# Tuning a helical minibinder against a MarR-family regulator

A tryptophan on the target's first helix marks this site, with tyrosines and aliphatic side chains making up much of the surrounding surface. The target is a MarR-family DNA-binding transcriptional regulator from Ferrimonas, possibly just one domain of it, and the binder is a 68-residue protein with three helices. All structures and binding effects described here are computed, not measured.

Target: MALERHITRRWRELPQDAGMALSYGEYDYLQTLAELGSVRLSDLALEMRVSKPTASSMVKRLQAKGLLQRNACPEDGRASLLSLSESGRTLLNRDGETYARFVGELLAGLTEPEHQQLATLLQRMVQQSQSGQR

Starting binder: SLEKIIIALFEKMIELLKKDPEEGKRFGRFLRALFKAVLGEDEEAFKSLAKILKKIAEKAIKEYKENQ

Predicted complex (target, then binder):
Amino acid sequence: MALERHITRRWRELPQDAGMALSYGEYDYLQTLAELGSVRLSDLALEMRVSKPTASSMVKRLQAKGLLQRNACPEDGRASLLSLSESGRTLLNRDGETYARFVGELLAGLTEPEHQQLATLLQRMVQQSQSGQR
Amino acid sequence: SLEKIIIALFEKMIELLKKDPEEGKRFGRFLRALFKAVLGEDEEAFKSLAKILKKIAEKAIKEYKENQ
Repeated sequence: MALERHITRRWRELPQDAGMALSYGEYDYLQTLAELGSVRLSDLALEMRVSKPTASSMVKRLQAKGLLQRNACPEDGRASLLSLSESGRTLLNRDGETYARFVGELLAGLTEPEHQQLATLLQRMVQQSQSGQR
Repeated sequence: SLEKIIIALFEKMIELLKKDPEEGKRFGRFLRALFKAVLGEDEEAFKSLAKILKKIAEKAIKEYKENQ
């Protein structure tokens, strides 16, 4: 309880320049593209577990914001691949650096056994969620 | 315990999403970064946990909209 309140207070004191007003869905798409690289729309829709029209709508929004780009497929010049634009990558990197620095400061006070305990706890939470869905 | 701290952080994200979706969204990105730093090289566990985080956040945002 007291530690959670400390973390929340420190969180509110962080600079807010990292916050572009991305929805959770928009962020999730950009982060997914950062991890996948260049992919077809159908591959992105499969990874996000949404219909192709749903993915197409979000891609159009992100492209209109200048955060995505299309490139010709090296294997098939008639196909195009989606990837982050330079602006999209810069935005994710800036956001990521701010959060990673804060997380690093938070975790620096933990011993290696405590760090491992936390990792084990998170892995167990994943397992329990998967079992409950079956 | 560490378990209670993690549960409290999830609860804080949900509270923020229901009160101020933009701040809650930012807190969710912080939690994602925390999970990535802790899980490190276990990318499969991280991806699974990130999907759970996304589902929790989407449910909280849906409940916020229903209470408008």

Each variant puts three binder swaps into the current lead, initially the starting binder, and replaces it only if predicted to bind better. Because the swaps travel together, explanations are inferences.

## L2W, K12E and F27Y

Binder L2 rests on target Q117, K12 lies against target T8 near the like charge of R12, and F27 leans on the tryptophan, target W11. With these swaps, the predicted hold on the target is essentially unchanged, so the starting binder remains the lead.

The new W2 reaches target L3, L110, E114 and L118 and hydrogen-bonds to Q117. Binder E12 forms a salt bridge with target R12, and binder Y27 stays on W11. These attractive additions bring no evident net benefit.

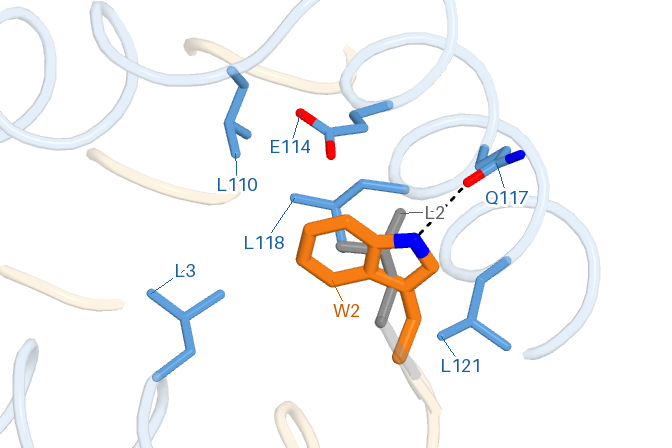
L2W beside target L3, L110, Q117 and L118, with the old side chain gray, the new one orange and target residues blue. Each close-up shows one of several predicted models, with close polar atoms joined by dashes; the text goes by what most predictions agree on, which may be fewer bonds.

## K25E, R29M and L49Y

Binder K25 touches target S23 and Y24, R29 lies on target Y27 and Y99 while pairing with D95, and L49 covers target L122 and V126. The modelled interaction gains strength, and this variant becomes the current lead.

Binder E25 now hydrogen-bonds to the backbone of target Y24. M29 gives up the salt bridge but touches target Y24 as well as Y27 and Y99; a flexible, nonpolar methionine plausibly suits these rings. Binder Y49 keeps the leucine's contacts and adds a hydrogen bond to the backbone of target L122. Any of the three could carry the gain.

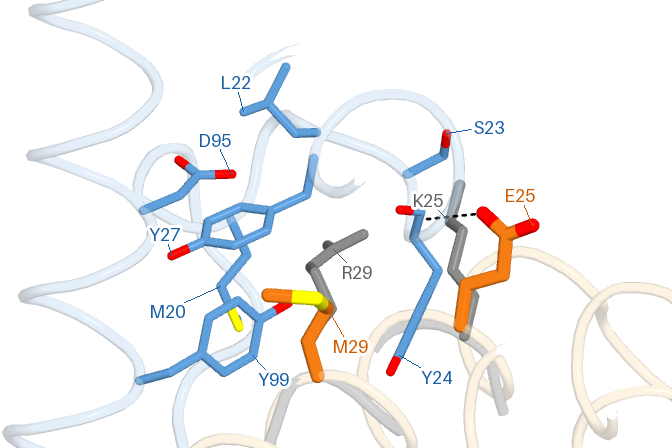
R29M and K25E with target S23, Y24, Y27, D95 and Y99.

## L2E, F30D and L53H

In the current lead, L2 touches target L121, F30 nestles among target W11, Y99, F102, V103 and L106, and L53 meets target Y24. Under these swaps, predicted binding is worse, and the lead stays.

Binder E2 still touches L121, and H53 adds a hydrogen bond to Y24. Binder D30 hydrogen-bonds to W11 and touches F102 but loses the rest of the pocket. Putting a small, charged group in this hydrophobic hollow is the likeliest cost.

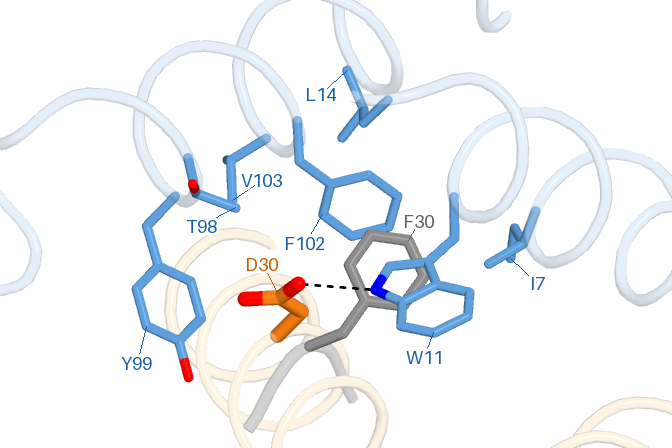
F30D amid target W11, Y99, F102 and V103.

## I5L, K12Q and A33N

Binder I5 sits on target L3 and E4, K12 grazes target T8, and A33 faces target Y99. With this set, the predicted hold loosens sharply, and the swaps are dropped.

No reliable bound arrangement emerges, so there are no new contacts to inspect. Asparagine may be too large and polar for the alanine's place against Y99, though the altered branching at position 5 could also matter.

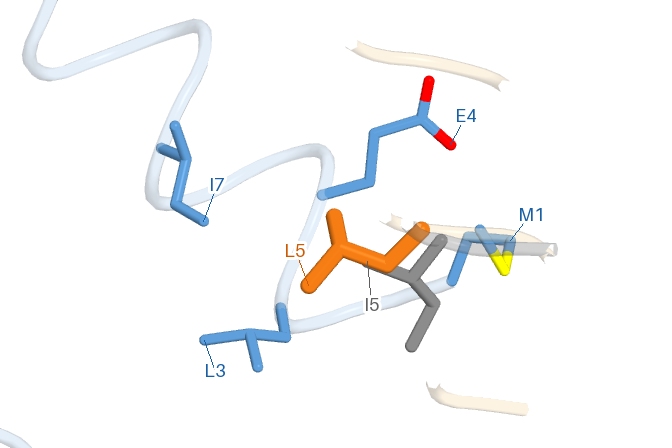
I5L near target M1, L3, E4 and I7.

## I6M, Y49K and A57Q

Binder I6 contacts target L122 and M125, Y49 lies on L122 and V126 with its backbone hydrogen bond, and A57 has no lasting partner. The computed interaction loses much of the current lead's strength.

The binder cannot be placed with confidence. Two swaps disturb the same hydrophobic stretch of the target's last helix, and lysine probably substitutes poorly for a ring there.

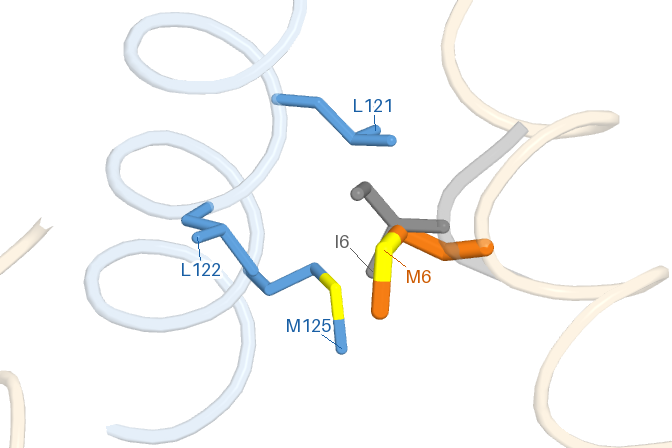
I6M alongside target L121, L122 and M125.

## I7F, L16M and L34V

Binder I7 makes no steady target contact, L16 brushes target W11, and L34 fits against target V103 and L107. Under these swaps, binding is predicted to be far worse.

The complex is too uncertain to read. Valine is shorter and less comfortable in a helix than leucine, so it may underfill the site, while phenylalanine at position 7 might crowd the binder's own fold.

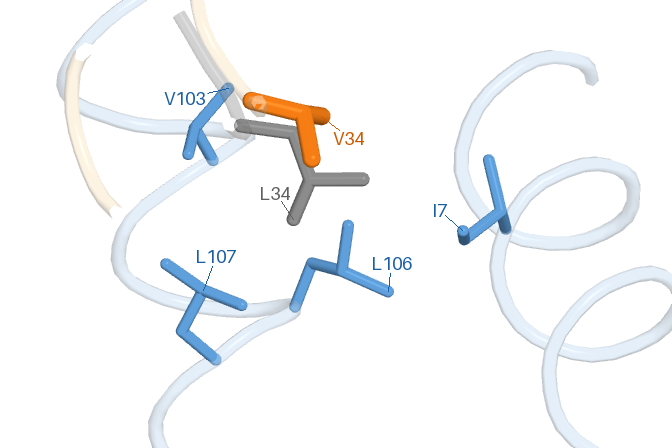
L34V facing target I7, V103, L106 and L107.

## E3K, F30L and A50L

Binder E3 lies on target L121, F30 fills the pocket beside target W11, and A50 makes a backbone hydrogen bond to target Y24. With these swaps, the modelled hold weakens greatly, and the lead is retained.

No dependable pose results. Leucine keeps position 30 hydrophobic but lacks the ring's broad face, and the extra bulk at 50 could obstruct the approach to Y24. Since even aspartate at 30 left a readable complex, F30L may not be the whole explanation.

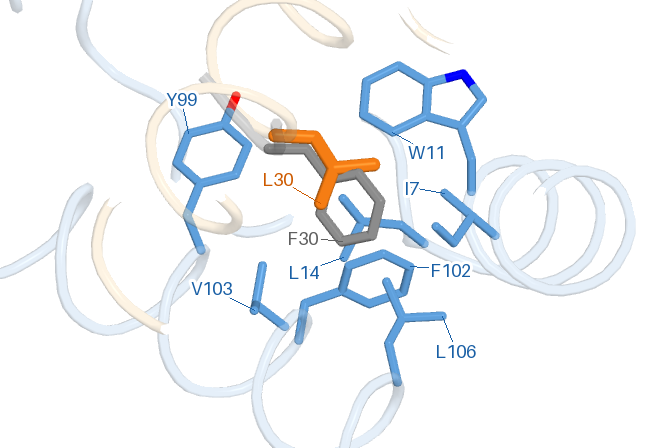
F30L surrounded by target W11, Y99, F102, V103 and L106.

## I5M, G28T and R32G

Binder I5 touches target L3 and E4, G28 only just reaches target Y24, and R32 skims target Y24, Y27 and Q31. The predicted interaction falls far below that of the current lead.

The model settles on no clear placement. Glycine and the β-branched threonine both tend to destabilize helices, so together they may unsettle the binder's second helix.

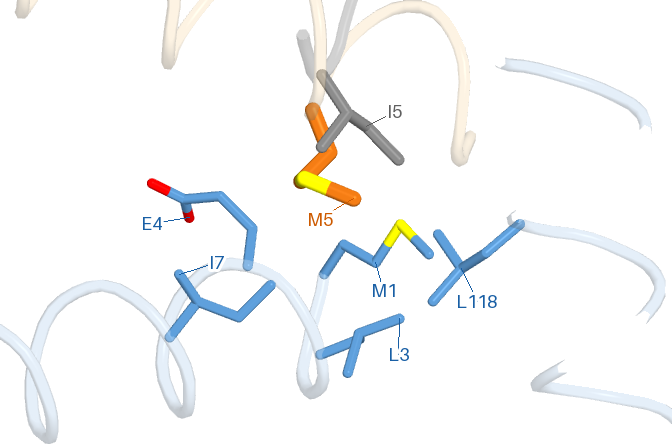
I5M next to target L3, E4, I7 and L118.

## I7Y, L34I and Y49H

Binder I7 has no consistent target partner, L34 contacts target V103 and L107, and Y49 covers target L122 and V126. Under this combination, computed binding is much worse.

The binding geometry is unresolved. Isoleucine keeps leucine's volume but changes its shape, and histidine has less reach than tyrosine. An aromatic at position 7 again accompanies a swap at 34, so their effects cannot be separated.

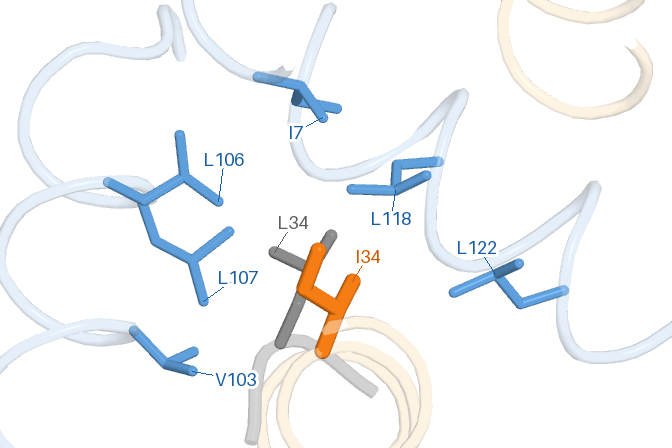
L34I among target V103, L106, L107, L118 and L122.

## E3Y, V38L and S48L

Binder E3 touches target L121, V38 sits among target L107, L118, A119 and L122, and S48 lightly meets target V126. With these swaps, the predicted hold is about the same, and the lead does not change.

Binder Y3 shifts to target M125, L38 keeps the valine's partners except L107, and L48 settles against V126. This side of the site seems to accommodate larger hydrophobic residues without rewarding them.

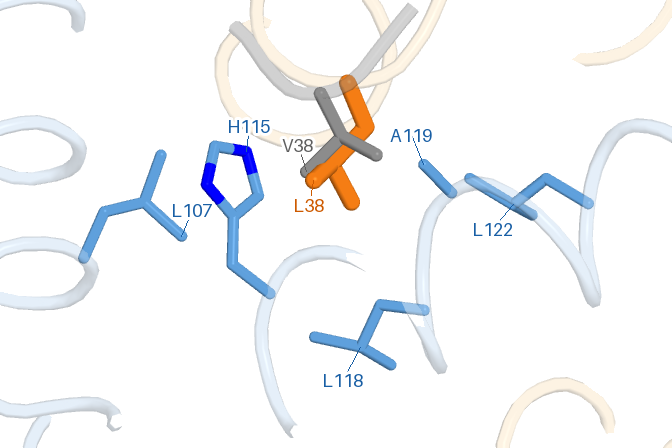
V38L with target L107, L118, A119 and L122.

## L34M, D42E and Y49A

Binder L34 rests on target V103 and L107, the loop residue D42 hydrogen-bonds to target Q123, and Y49 spans target L122 and V126. The modelled interaction is much weaker than the current lead's.

No trustworthy complex is found. Alanine removes the ring at 49, which probably leaves hydrophobic surface uncovered, and the longer side chains at 34 and 42 may fit less precisely.

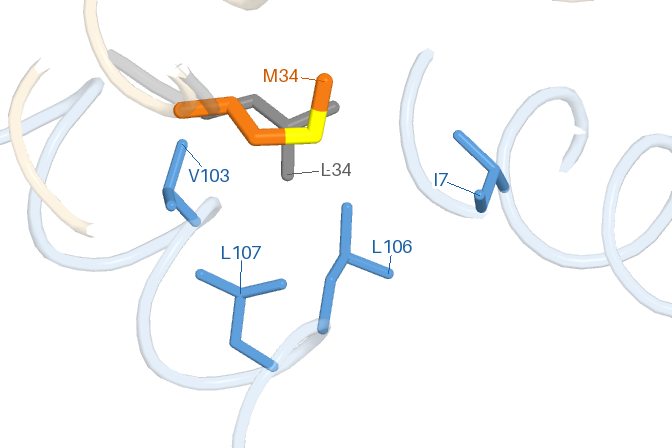
L34M opposite target I7, V103, L106 and L107.

## A8K, K12N and F27I

Binder A8 faces target E4, K12 makes glancing contact with target T8, and F27 lies on target W11. Under these swaps, predicted binding is far worse, and the lead stands.

The variant has no convincing pose, even though lysine might have paired with E4. Losing the ring against W11 is a plausible cause, consistent with tyrosine having been tolerated at 27.

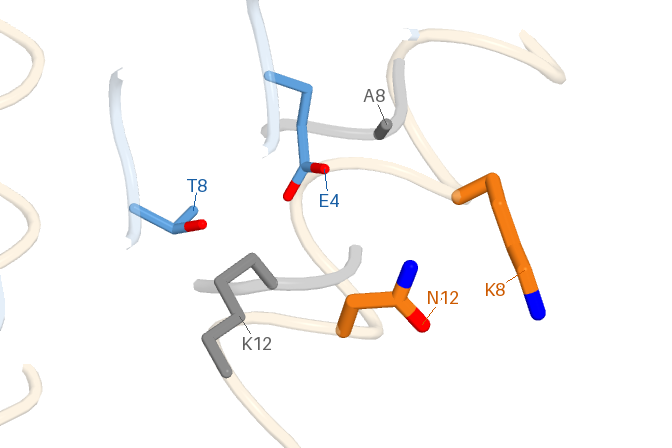
K12N and A8K near target E4 and T8, with the variant laid onto the earlier design's pose.

## L2W, K51Q and L53Y

Binder L2 touches target L121, K51 sits near the like charge of target R49, and L53 contacts target Y24. With this trio, the computed hold loosens, and none of the swaps is kept.

Binder W2 again spreads over target L3, L110 and L118 and hydrogen-bonds to Q117. Q51 has no steady partner, and Y53 stays on Y24. Meanwhile binder Y49 loses both its contact and its hydrogen bond with target L122, so the bulkier residue at 53 may be displacing the third helix.

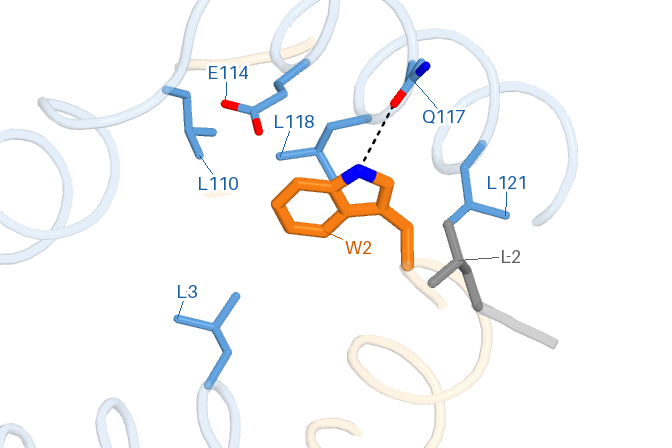
L2W against target L3, L110, Q117, L118 and L121.

## G28A, A37K and K54W

Binder G28 scarcely reaches target Y24, and A37 just brushes target V103 and L107. Binder K54 forms a salt bridge with target D28 and hydrogen-bonds to the backbone of M48. The predicted interaction gains greatly in strength, making this variant the current lead.

Binder W54 trades those polar links for a broad contact with target Y24, G25, Y29 and M48, and binder R32 now pairs with D28. A28 presses its methyl group against Y24 and should also steady the helix. K37 lies along V103 and L107, presumably using its aliphatic stem. The buried indole is an appealing explanation, but all three swaps add packing.

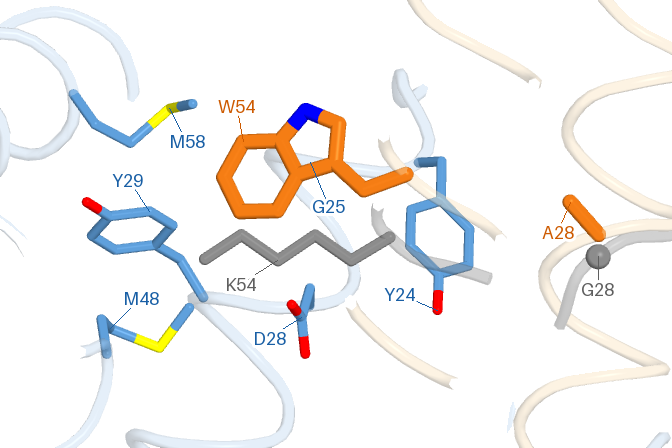
K54W and G28A with target Y24, G25, D28, Y29 and M48.

## R32Y, D42E and L53F

Binder R32 now lies across target Y24, Y27 and Q31 and pairs with D28. Binder D42 hydrogen-bonds to target Q123, and L53 touches target Y24. Under these swaps, modelled binding is far worse, and the lead is kept.

The binder's position becomes uncertain. Tyrosine cannot make the salt bridge, and two new rings may overcrowd Y24.

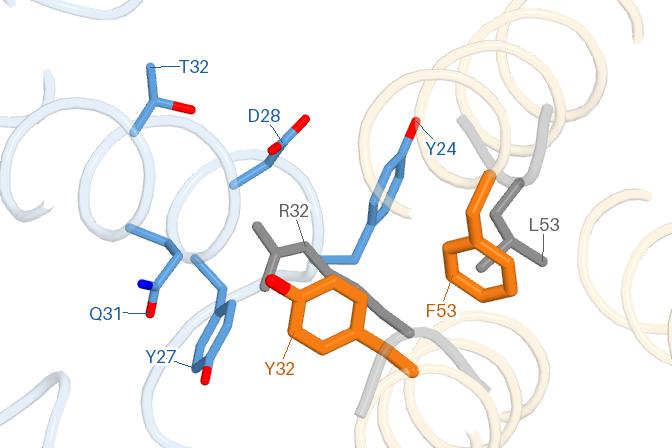
R32Y and L53F around target Y24, Y27, D28 and Q31.

## R26F, M29R and R32K

Binder R26 leans on target W11, M29 contacts target L22, Y24, Y27 and Y99, and R32 holds its place beside target D28. With these swaps, the predicted hold loosens drastically, and they are discarded.

No well-defined complex remains. Arginine at 29 gave a readable interface in the starting binder, so its return alone seems an insufficient explanation. Lysine at 32 keeps the charge but lacks the flat guanidinium group, which may matter beside tyrosines.

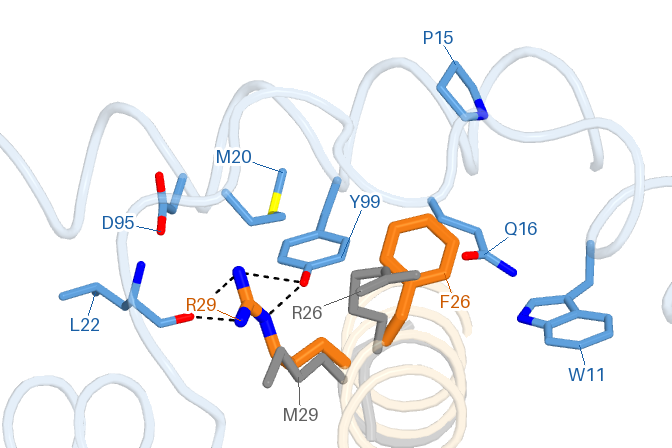
M29R and R26F near target W11, M20, L22, D95 and Y99.

## What the target wants

The best design carries K25E, G28A, R29M, A37K, L49Y and K54W. It has a confidently modelled interface and is predicted to bind far better than the starting binder.

Final binder: SLEKIIIALFEKMIELLKKDPEEGERFAMFLRALFKKVLGEDEEAFKSYAKILWKIAEKAIKEYKENQ

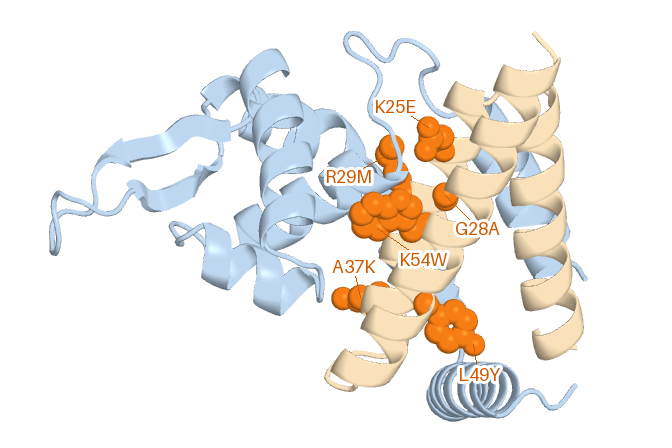
The final complex, with the target pale blue, the binder pale orange and side chains that differ from the start as orange spheres.

The predictions favor a hydrophobic core built on the binder's second helix: phenylalanine at 30 in the pocket of target W11, Y99 and F102, an aromatic at 27 against W11, leucine at 34 on V103 and L107, and valine or leucine at 38. Binder I5 and I6 flank this core, and tyrosine at 49 offers target L122 both packing and a backbone hydrogen bond.

Around target Y24, they favor close nonpolar packing from alanine at 28, methionine at 29, leucine at 53 and tryptophan at 54. Glutamate at 25 bonds to the target backbone, arginine at 32 pairs with target D28, and lysine at 37 adds contact beside the core.

The models argue against charge or a smaller residue at 30, rings at 7 or 53, and even conservative replacements at 5, 32, 34 and 42, although none of these was tested alone. Extra bulk at 2, 3 or 48 adds contacts without any predicted gain.